Biochemist: How does a binder cover exposed hydrophobic side chains while also satisfying the polar loop beside them? That is the problem at this site on a BLUF domain-containing protein from Pseudovibrio.

The target sequence is: MAVSQLCYRSRIHWPALKHDLEAEMDLTLTRIRRINSRVGVTGALILTDTHIFQLLEGPWTAVKHTFECVLQDRRHSHLTVVHNSAHDHQLFCGAWMQFFDLRKDEIRPSQLTHHLAGAEERLHRDEIMDLFYLLSLTLSEGRITQRVSLM

The starting minibinder, 64 residues long, is: MKREELRKKIEELIEEAKSLGFSDEALEAVYEMLEDRINTFPPEEVEEFIEHYKKVYKVLAKLQ

Here is the predicted structure of the unmutated complex.
């Protein structure tokens, strides 16, 4: 059965909460996972120092609804759809939203993060989708502490 | 740019999104978010947000 994929990029706007970024992210993930579980959406969220990349997967009507909720979120701006297609299967079916904090060393692919920093708005669709694919491989191998290697 | 001019631009964005088929409920939340940004961001940044959301809705209307 075909699965709709929708990927977007956005700029982070948390200027008033810089000391509470970890707590703010925890609350955001809790809200995202709650919504996703109600509508049957899965995906992944990648956090850099300045940007969010998010992949949403599921039936189109559910993916669209989830994205509309994302559009009104005050904590980011400049949302840009970078990819939409049908796919044969979900990449992130094991959780309602996988979280990859590329600001932290334990999950940061060293060569990818060196090229990503400062280039987030210049990445092409294929590069962004390759990043999600590579990160998905670390979960399917069952190694949550394994760093993503450049290939 | 004055606050009233920005509100008018937000209203134009909402009317365009309605014409593309987006529901009043989905758009009400975006209206409130953008109106709040009038109070917290420089006017030129708010105008940029508004223009960017116009592009997002046009893209979203063309998807599946």
């Amino acid at each position: 059965m075909a699965v709709s994929q929708l990927c977007y990029r956005s700029r982070i706007h948390w200027p008033a909460l810089k000391h509470d970024l970890e707590a703010e992210m925890d609350l955001t993930l809790t809200r995202i996972r709650r919504i996703n579980s109600r509508v049957g959406v899965t995906g992944a969220l990648i956090l850099t120092d300045t940007h969010i990349f998010q992949l949403l997967e599921g039936p189109w009507t559910a993916v669209k609804h989830t994205f509309e909720c994302v559009l009104q979120d005050r904590r980011h701006s400049h949302l840009t759809v970078v990819h939409n297609s049908a796919h044969d299967h979900q990449l992130f079916c094991g959780a309602w939203m996988q979280f990859f904090d590329l600001r932290k060393d334990e999950i940061r692919p060293s060569q990818l993060t060196h090229h990503l920093a400062g280039a987030e708005e210049r990445l092409h669709r294929d590069e962004i989708m390759d990043l999600f694919y590579l990160l998905s491989l670390t979960l399917s191998e069952g190694r949550i502490t394994q760093r993503v290697s450049l290939m | 740019m004055k606050r009233e001019e920005l509100r008018k631009k937000i209203e134009e964005l909402i009317e365009e999104a309605k014409s593309l088929g987006f529901s009043d409920e989905a758009l009400e939340a975006v209206y409130e978010m953008l109106e709040d940004r009038i109070n917290t961001f420089p006017p030129e940044e708010v105008e940029e947000f508004i223009e960017h959301y116009k592009k997002v809705y046009k893209v979203l209307a063309k998807l599946q």

Structural biologist: The target offers Trp60, Phe67 and Leu71 on a helix, then a loop from Asp73 to Leu79 with backbone groups available for hydrogen bonding. The binder faces them mainly with its second and third helices. All structures and binding changes here come from a computational model, not from measurement.

Biochemist: What does H52Q do in the binder's third helix?

Structural biologist: It is predicted to boost binding, and this candidate becomes the running best. His52 lies against target His78 and Leu79 and hydrogen-bonds to the Leu79 backbone, whereas Gln52 keeps only the His78 contact. Binder Glu48 also lets go of His78, but Ala26, Val56 and Leu60 reach target Glu68, Val81 and Leu6, respectively. Better seating elsewhere may outweigh the lost bonds.

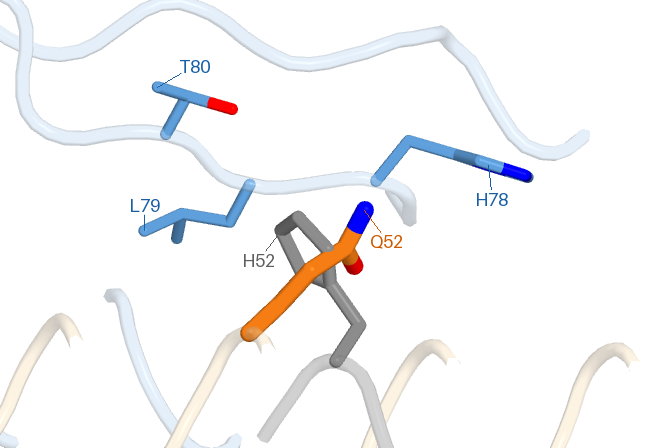
H52Q near target His78, Leu79 and Thr80, with the old side chain gray, the new one orange and target residues blue. Only one of the repeated predictions is pictured each time, with dashes for its possible hydrogen bonds; a bond that most other predictions lack is treated as absent in the text.

Biochemist: And F41Y, in the loop between those helices?

Structural biologist: The calculation disfavors it. Phe41 rests against target His13, and tyrosine keeps that contact while adding a hydrogen bond. The bond may not repay the cost of taking water away from the hydroxyl.

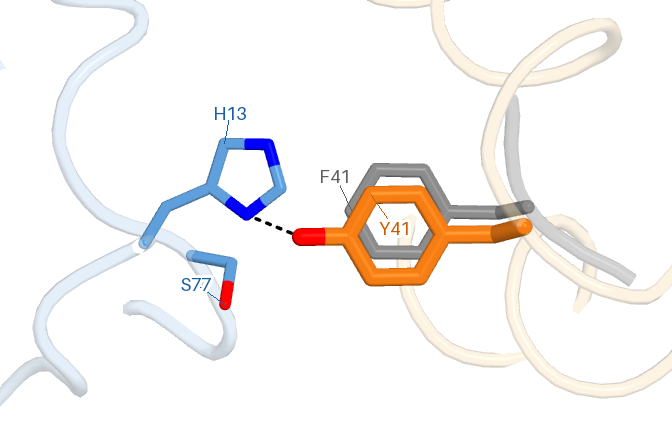
F41Y beside target His13 and Ser77.

Biochemist: What about E45Q in the third helix?

Structural biologist: It is expected to hurt badly. Both side chains only graze target His78, and binder Val59 gains contact with target Asn84, so the contacts don't explain it. Losing a negative charge near the target's basic residues may matter.

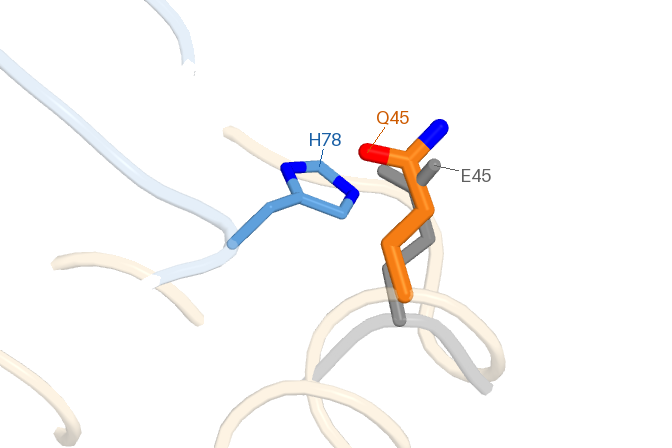
E45Q beside target His78.

Biochemist: How does Q52K fare?

Structural biologist: It underperforms severely in silico. Gln52 sits against target His78, but the lysine candidate cannot be placed reliably, so its contacts are unknown. A positive charge may be unwelcome here.

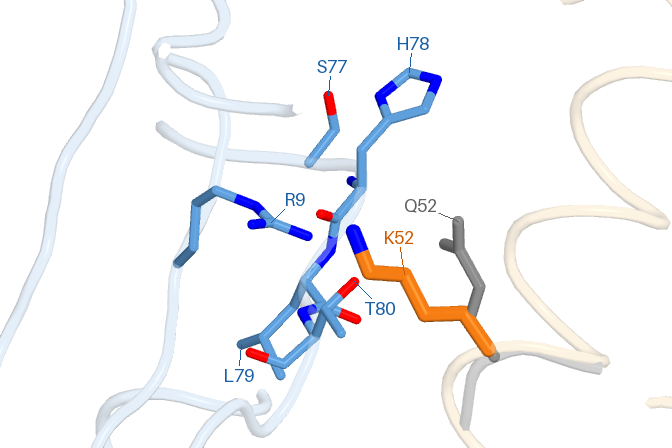
Q52K overlaid on the earlier design's pose, near target Arg9, His78 and Thr80.

Biochemist: Suppose V30L in the second helix comes with L63K near the C terminus?

Structural biologist: The pair is predicted to be very damaging. Val30 nestles against target Leu71 and Gln72, which the larger leucine only brushes. Lys63 keeps Leu63's contacts with target Trp60 and Asn84 and adds Ser85, while binder Asp36 loses its salt bridge to target Arg74. Neither mutation can be blamed alone.

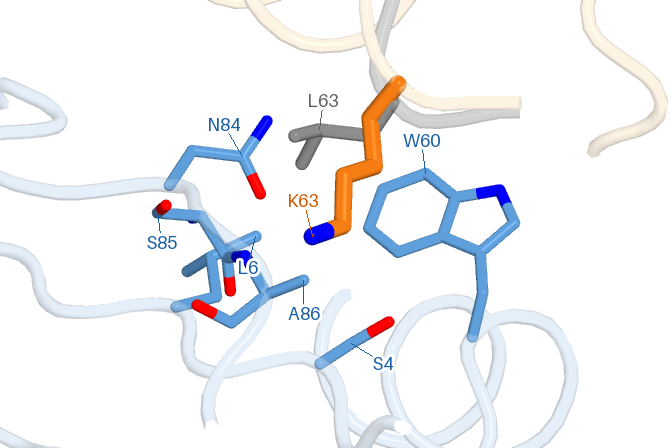
L63K near target Trp60, Asn84 and Ser85.

Biochemist: What happens with F22L, in the loop before the second helix?

Structural biologist: It is predicted to diminish binding sharply. Phe22 leans on target Lys64, and no trustworthy pose emerges with leucine. The broad ring may cover lysine's hydrocarbon stem in a way leucine cannot.

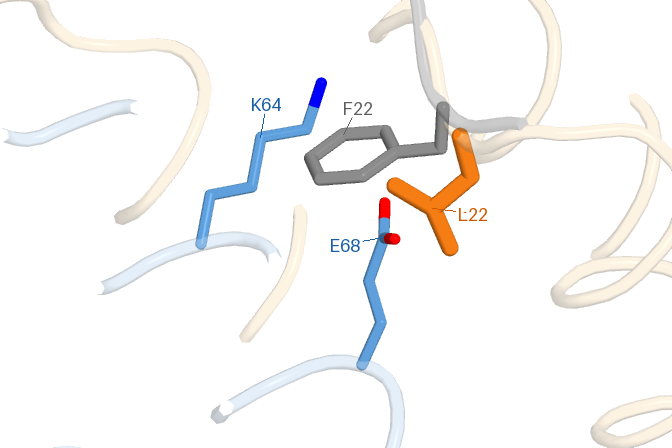
F22L near target Lys64 and Glu68.

Biochemist: And the same exchange in the other loop, F41L?

Structural biologist: That is strongly disfavored by the calculation. The candidate's placement is too uncertain to show what replaces the contact between Phe41 and target His13, though that histidine plausibly prefers a flat aromatic partner.

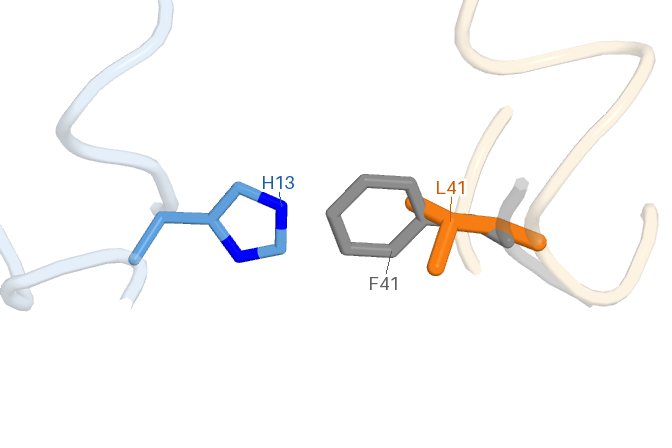
F41L overlaid on the earlier design's pose, beside target His13.

Biochemist: What does L63N do?

Structural biologist: It is expected to help, and it joins H52Q in the running best. Leu63 touches target Trp60 and Asn84; asparagine stays against Trp60 and hydrogen-bonds to Asn84. Binder Val59 also reaches Asn84, although Gln64 leaves Trp60. A small amide seems to suit this partly polar edge.

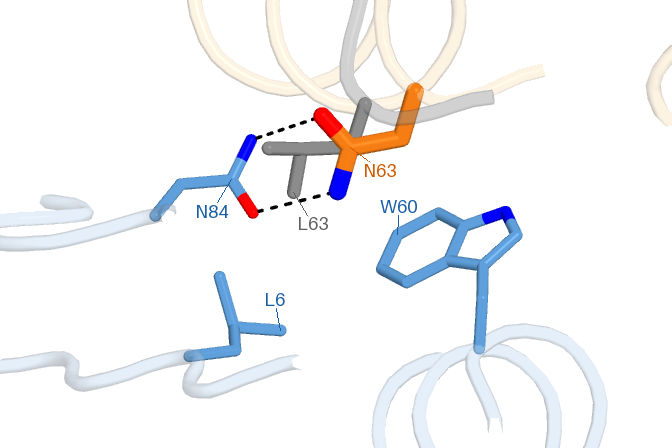
L63N among target Leu6, Trp60 and Asn84.

Biochemist: How about F41Y together with F49D in the third helix?

Structural biologist: This candidate underperforms in silico. Tyr41 adds a hydrogen bond to target His13 and a contact with Pro15. Asp49 loses Phe49's contact with target Ser77 but stays by His78 and bonds to its backbone. Further hydrogen bonds appear elsewhere, so these alone evidently don't ensure a better prediction. The aspartate's own effect isn't isolated.

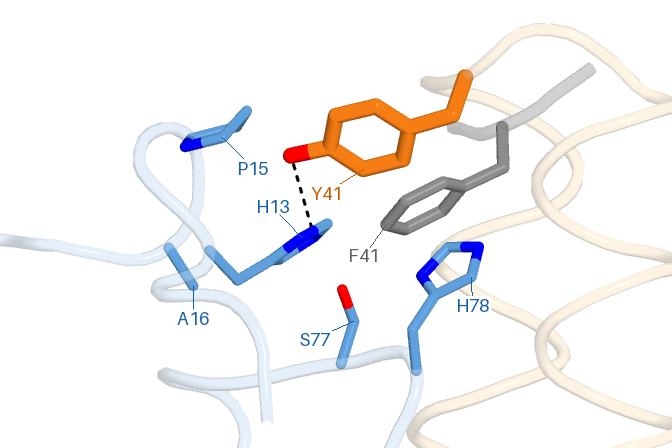
F41Y near target His13, Pro15 and His78.

Biochemist: What comes of R37F in the second helix?

Structural biologist: It is predicted to be tolerated, with no real change, so the running best stands. Arg37 hydrogen-bonds to the backbone of target His76 and touches Ser77, while phenylalanine lies against His13 and Ser77. The ring's packing may compensate for the lost bond.

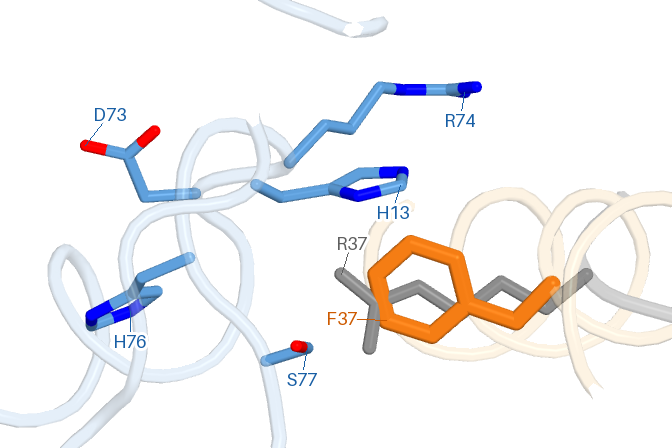
R37F near target His13, His76 and Ser77.

Biochemist: And T40D, at the end of that helix?

Structural biologist: It is essentially neutral in silico and isn't kept. Thr40 has no lasting contact with the target, and aspartate merely skims target His13, which suggests a peripheral position.

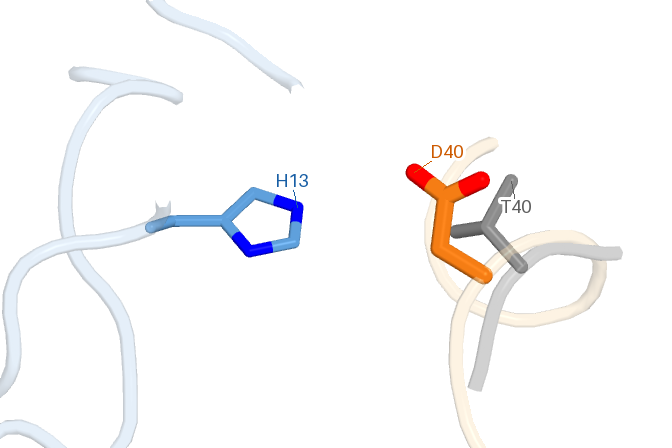
T40D beside target His13.

Biochemist: What does F41Y do alone, now that the binder carries Asn63?

Structural biologist: Here it is expected to hurt greatly. Tyrosine again keeps the ring contact with target His13 and adds a hydrogen bond. Burying the hydroxyl may be costly, but the contacts don't explain why the penalty is larger this time.

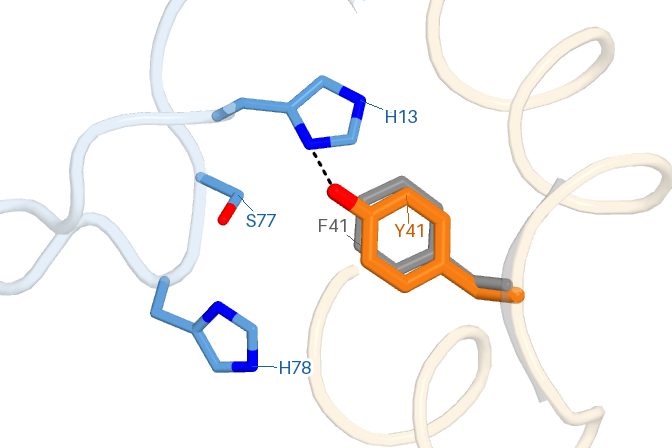
F41Y with target His13, Ser77 and His78.

Biochemist: How does F49W compare?

Structural biologist: The calculation strongly disfavors it. Tryptophan meets target Ser77 and His78 just as phenylalanine does, but binder Val30, Arg37 and Leu60 lose touch with target Gln72, Ser77 and Leu6, respectively. Despite some new contacts along the target loop, the extra bulk may disturb how the helices sit.

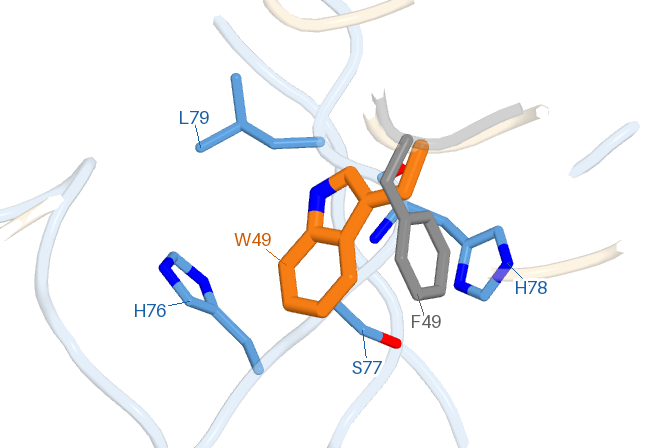
F49W along target His76, Ser77, His78 and Leu79.

Biochemist: What about F49Q with V56A, both in the third helix?

Structural biologist: The pair is predicted to be advantageous, and both mutations enter the running best. Gln49 keeps target His78 and releases Ser77; Ala56 keeps target Phe67 and releases Leu71 and Val81. Binder Phe22 gains target Glu68, Phe41 gains His78, and Arg37 bonds to the target's Arg74 backbone, although binder Val30 and Leu60 lose contacts. Smaller side chains may let the binder settle differently, but the credit belongs to the pair.

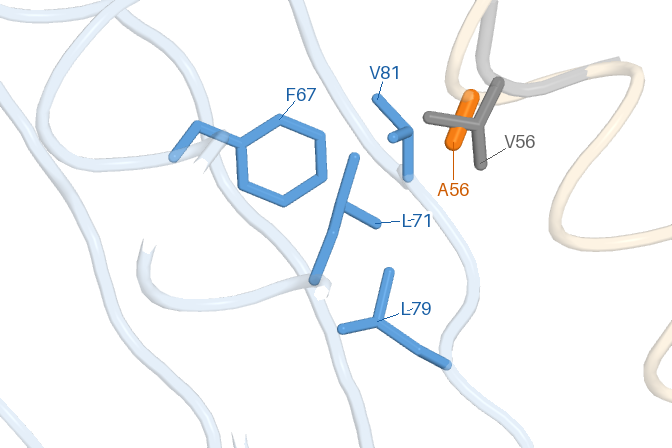
V56A facing target Phe67, Leu71, Leu79 and Val81.

Biochemist: And R37T combined with A56L?

Structural biologist: Together they are predicted to diminish binding greatly. Thr37 makes no stable contact, giving up arginine's hold on target Ser77 and the backbone of Arg74 and His76. Leu56 keeps target Phe67 and adds Val81. Threonine is probably too short to reach the loop, though leucine's bulk could also contribute.

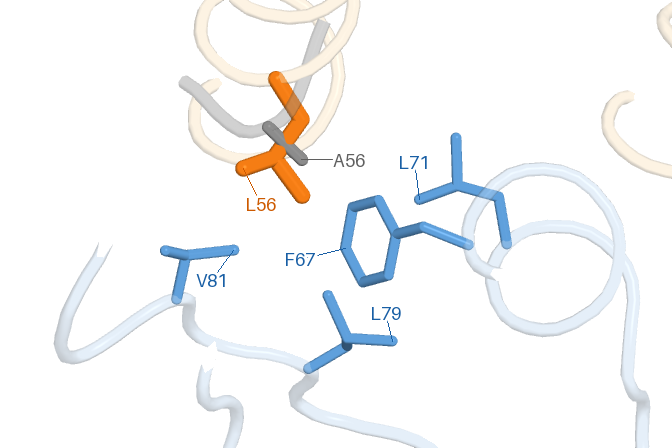
A56L facing target Phe67, Leu71, Leu79 and Val81.

Biochemist: What does R37A do alongside Q52L?

Structural biologist: That candidate underperforms by a wide margin in silico. Ala37 loses arginine's contacts with the target loop. In the running best, Gln52 touches target His78 and Leu79 and hydrogen-bonds to Thr80; leucine touches His78 and Thr80 without that bond. Lost polar anchoring is a plausible cause, but the whole pose shifts and the mutations can't be separated.

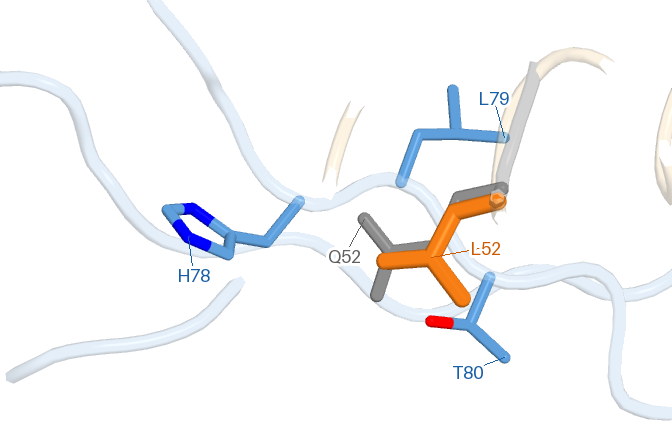
Q52L near target His78, Leu79 and Thr80.

Biochemist: Which design is best overall?

Structural biologist: The one carrying F49Q, H52Q, V56A and L63N. It far outperforms the starting design in silico, and its interface is predicted with confidence.

Its sequence is: MKREELRKKIEELIEEAKSLGFSDEALEAVYEMLEDRINTFPPEEVEEQIEQYKKAYKVLAKNQ

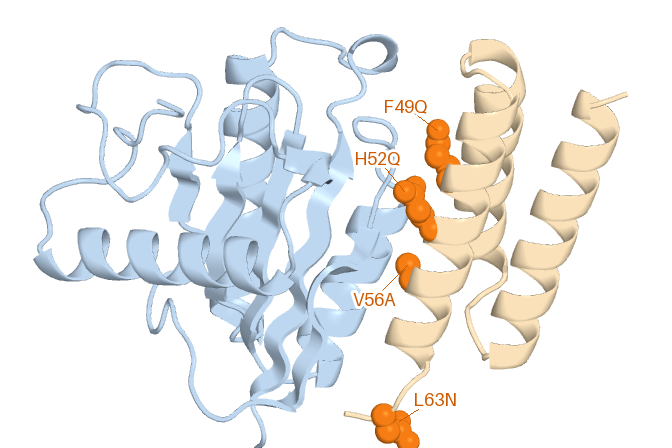
The whole final complex, with the target pale blue, the binder pale orange and side chains that differ from the start as orange spheres.

Biochemist: So what does this target want from a binder?

Structural biologist: The predictions favor hydrophobic cover for the target helix: binder Leu60 over Trp60 and Phe67, Tyr53 and Tyr57 against Leu71, and Phe22 against Lys64. They also favor phenylalanine at binder position 41, beside target His13. Along the polar loop, binder position 37 seems to need reach, from arginine bonding to the backbone or a phenyl ring lying alongside. Binder Glu45 is preferred to its amide and, in the final model, forms a salt bridge with target Arg11, as binder Asp36 does with target Arg74.

Neutral amides are favored at binder position 52, at 49 when paired with Ala56, and at 63, although in the final model binder Gln64 supplies the hydrogen bond to target Asn84. The predictions argue against leucine at 22 or 41, tyrosine at 41, lysine at 52 and tryptophan at 49, and against the combinations that shorten residue 37 or pair Leu30 with Lys63.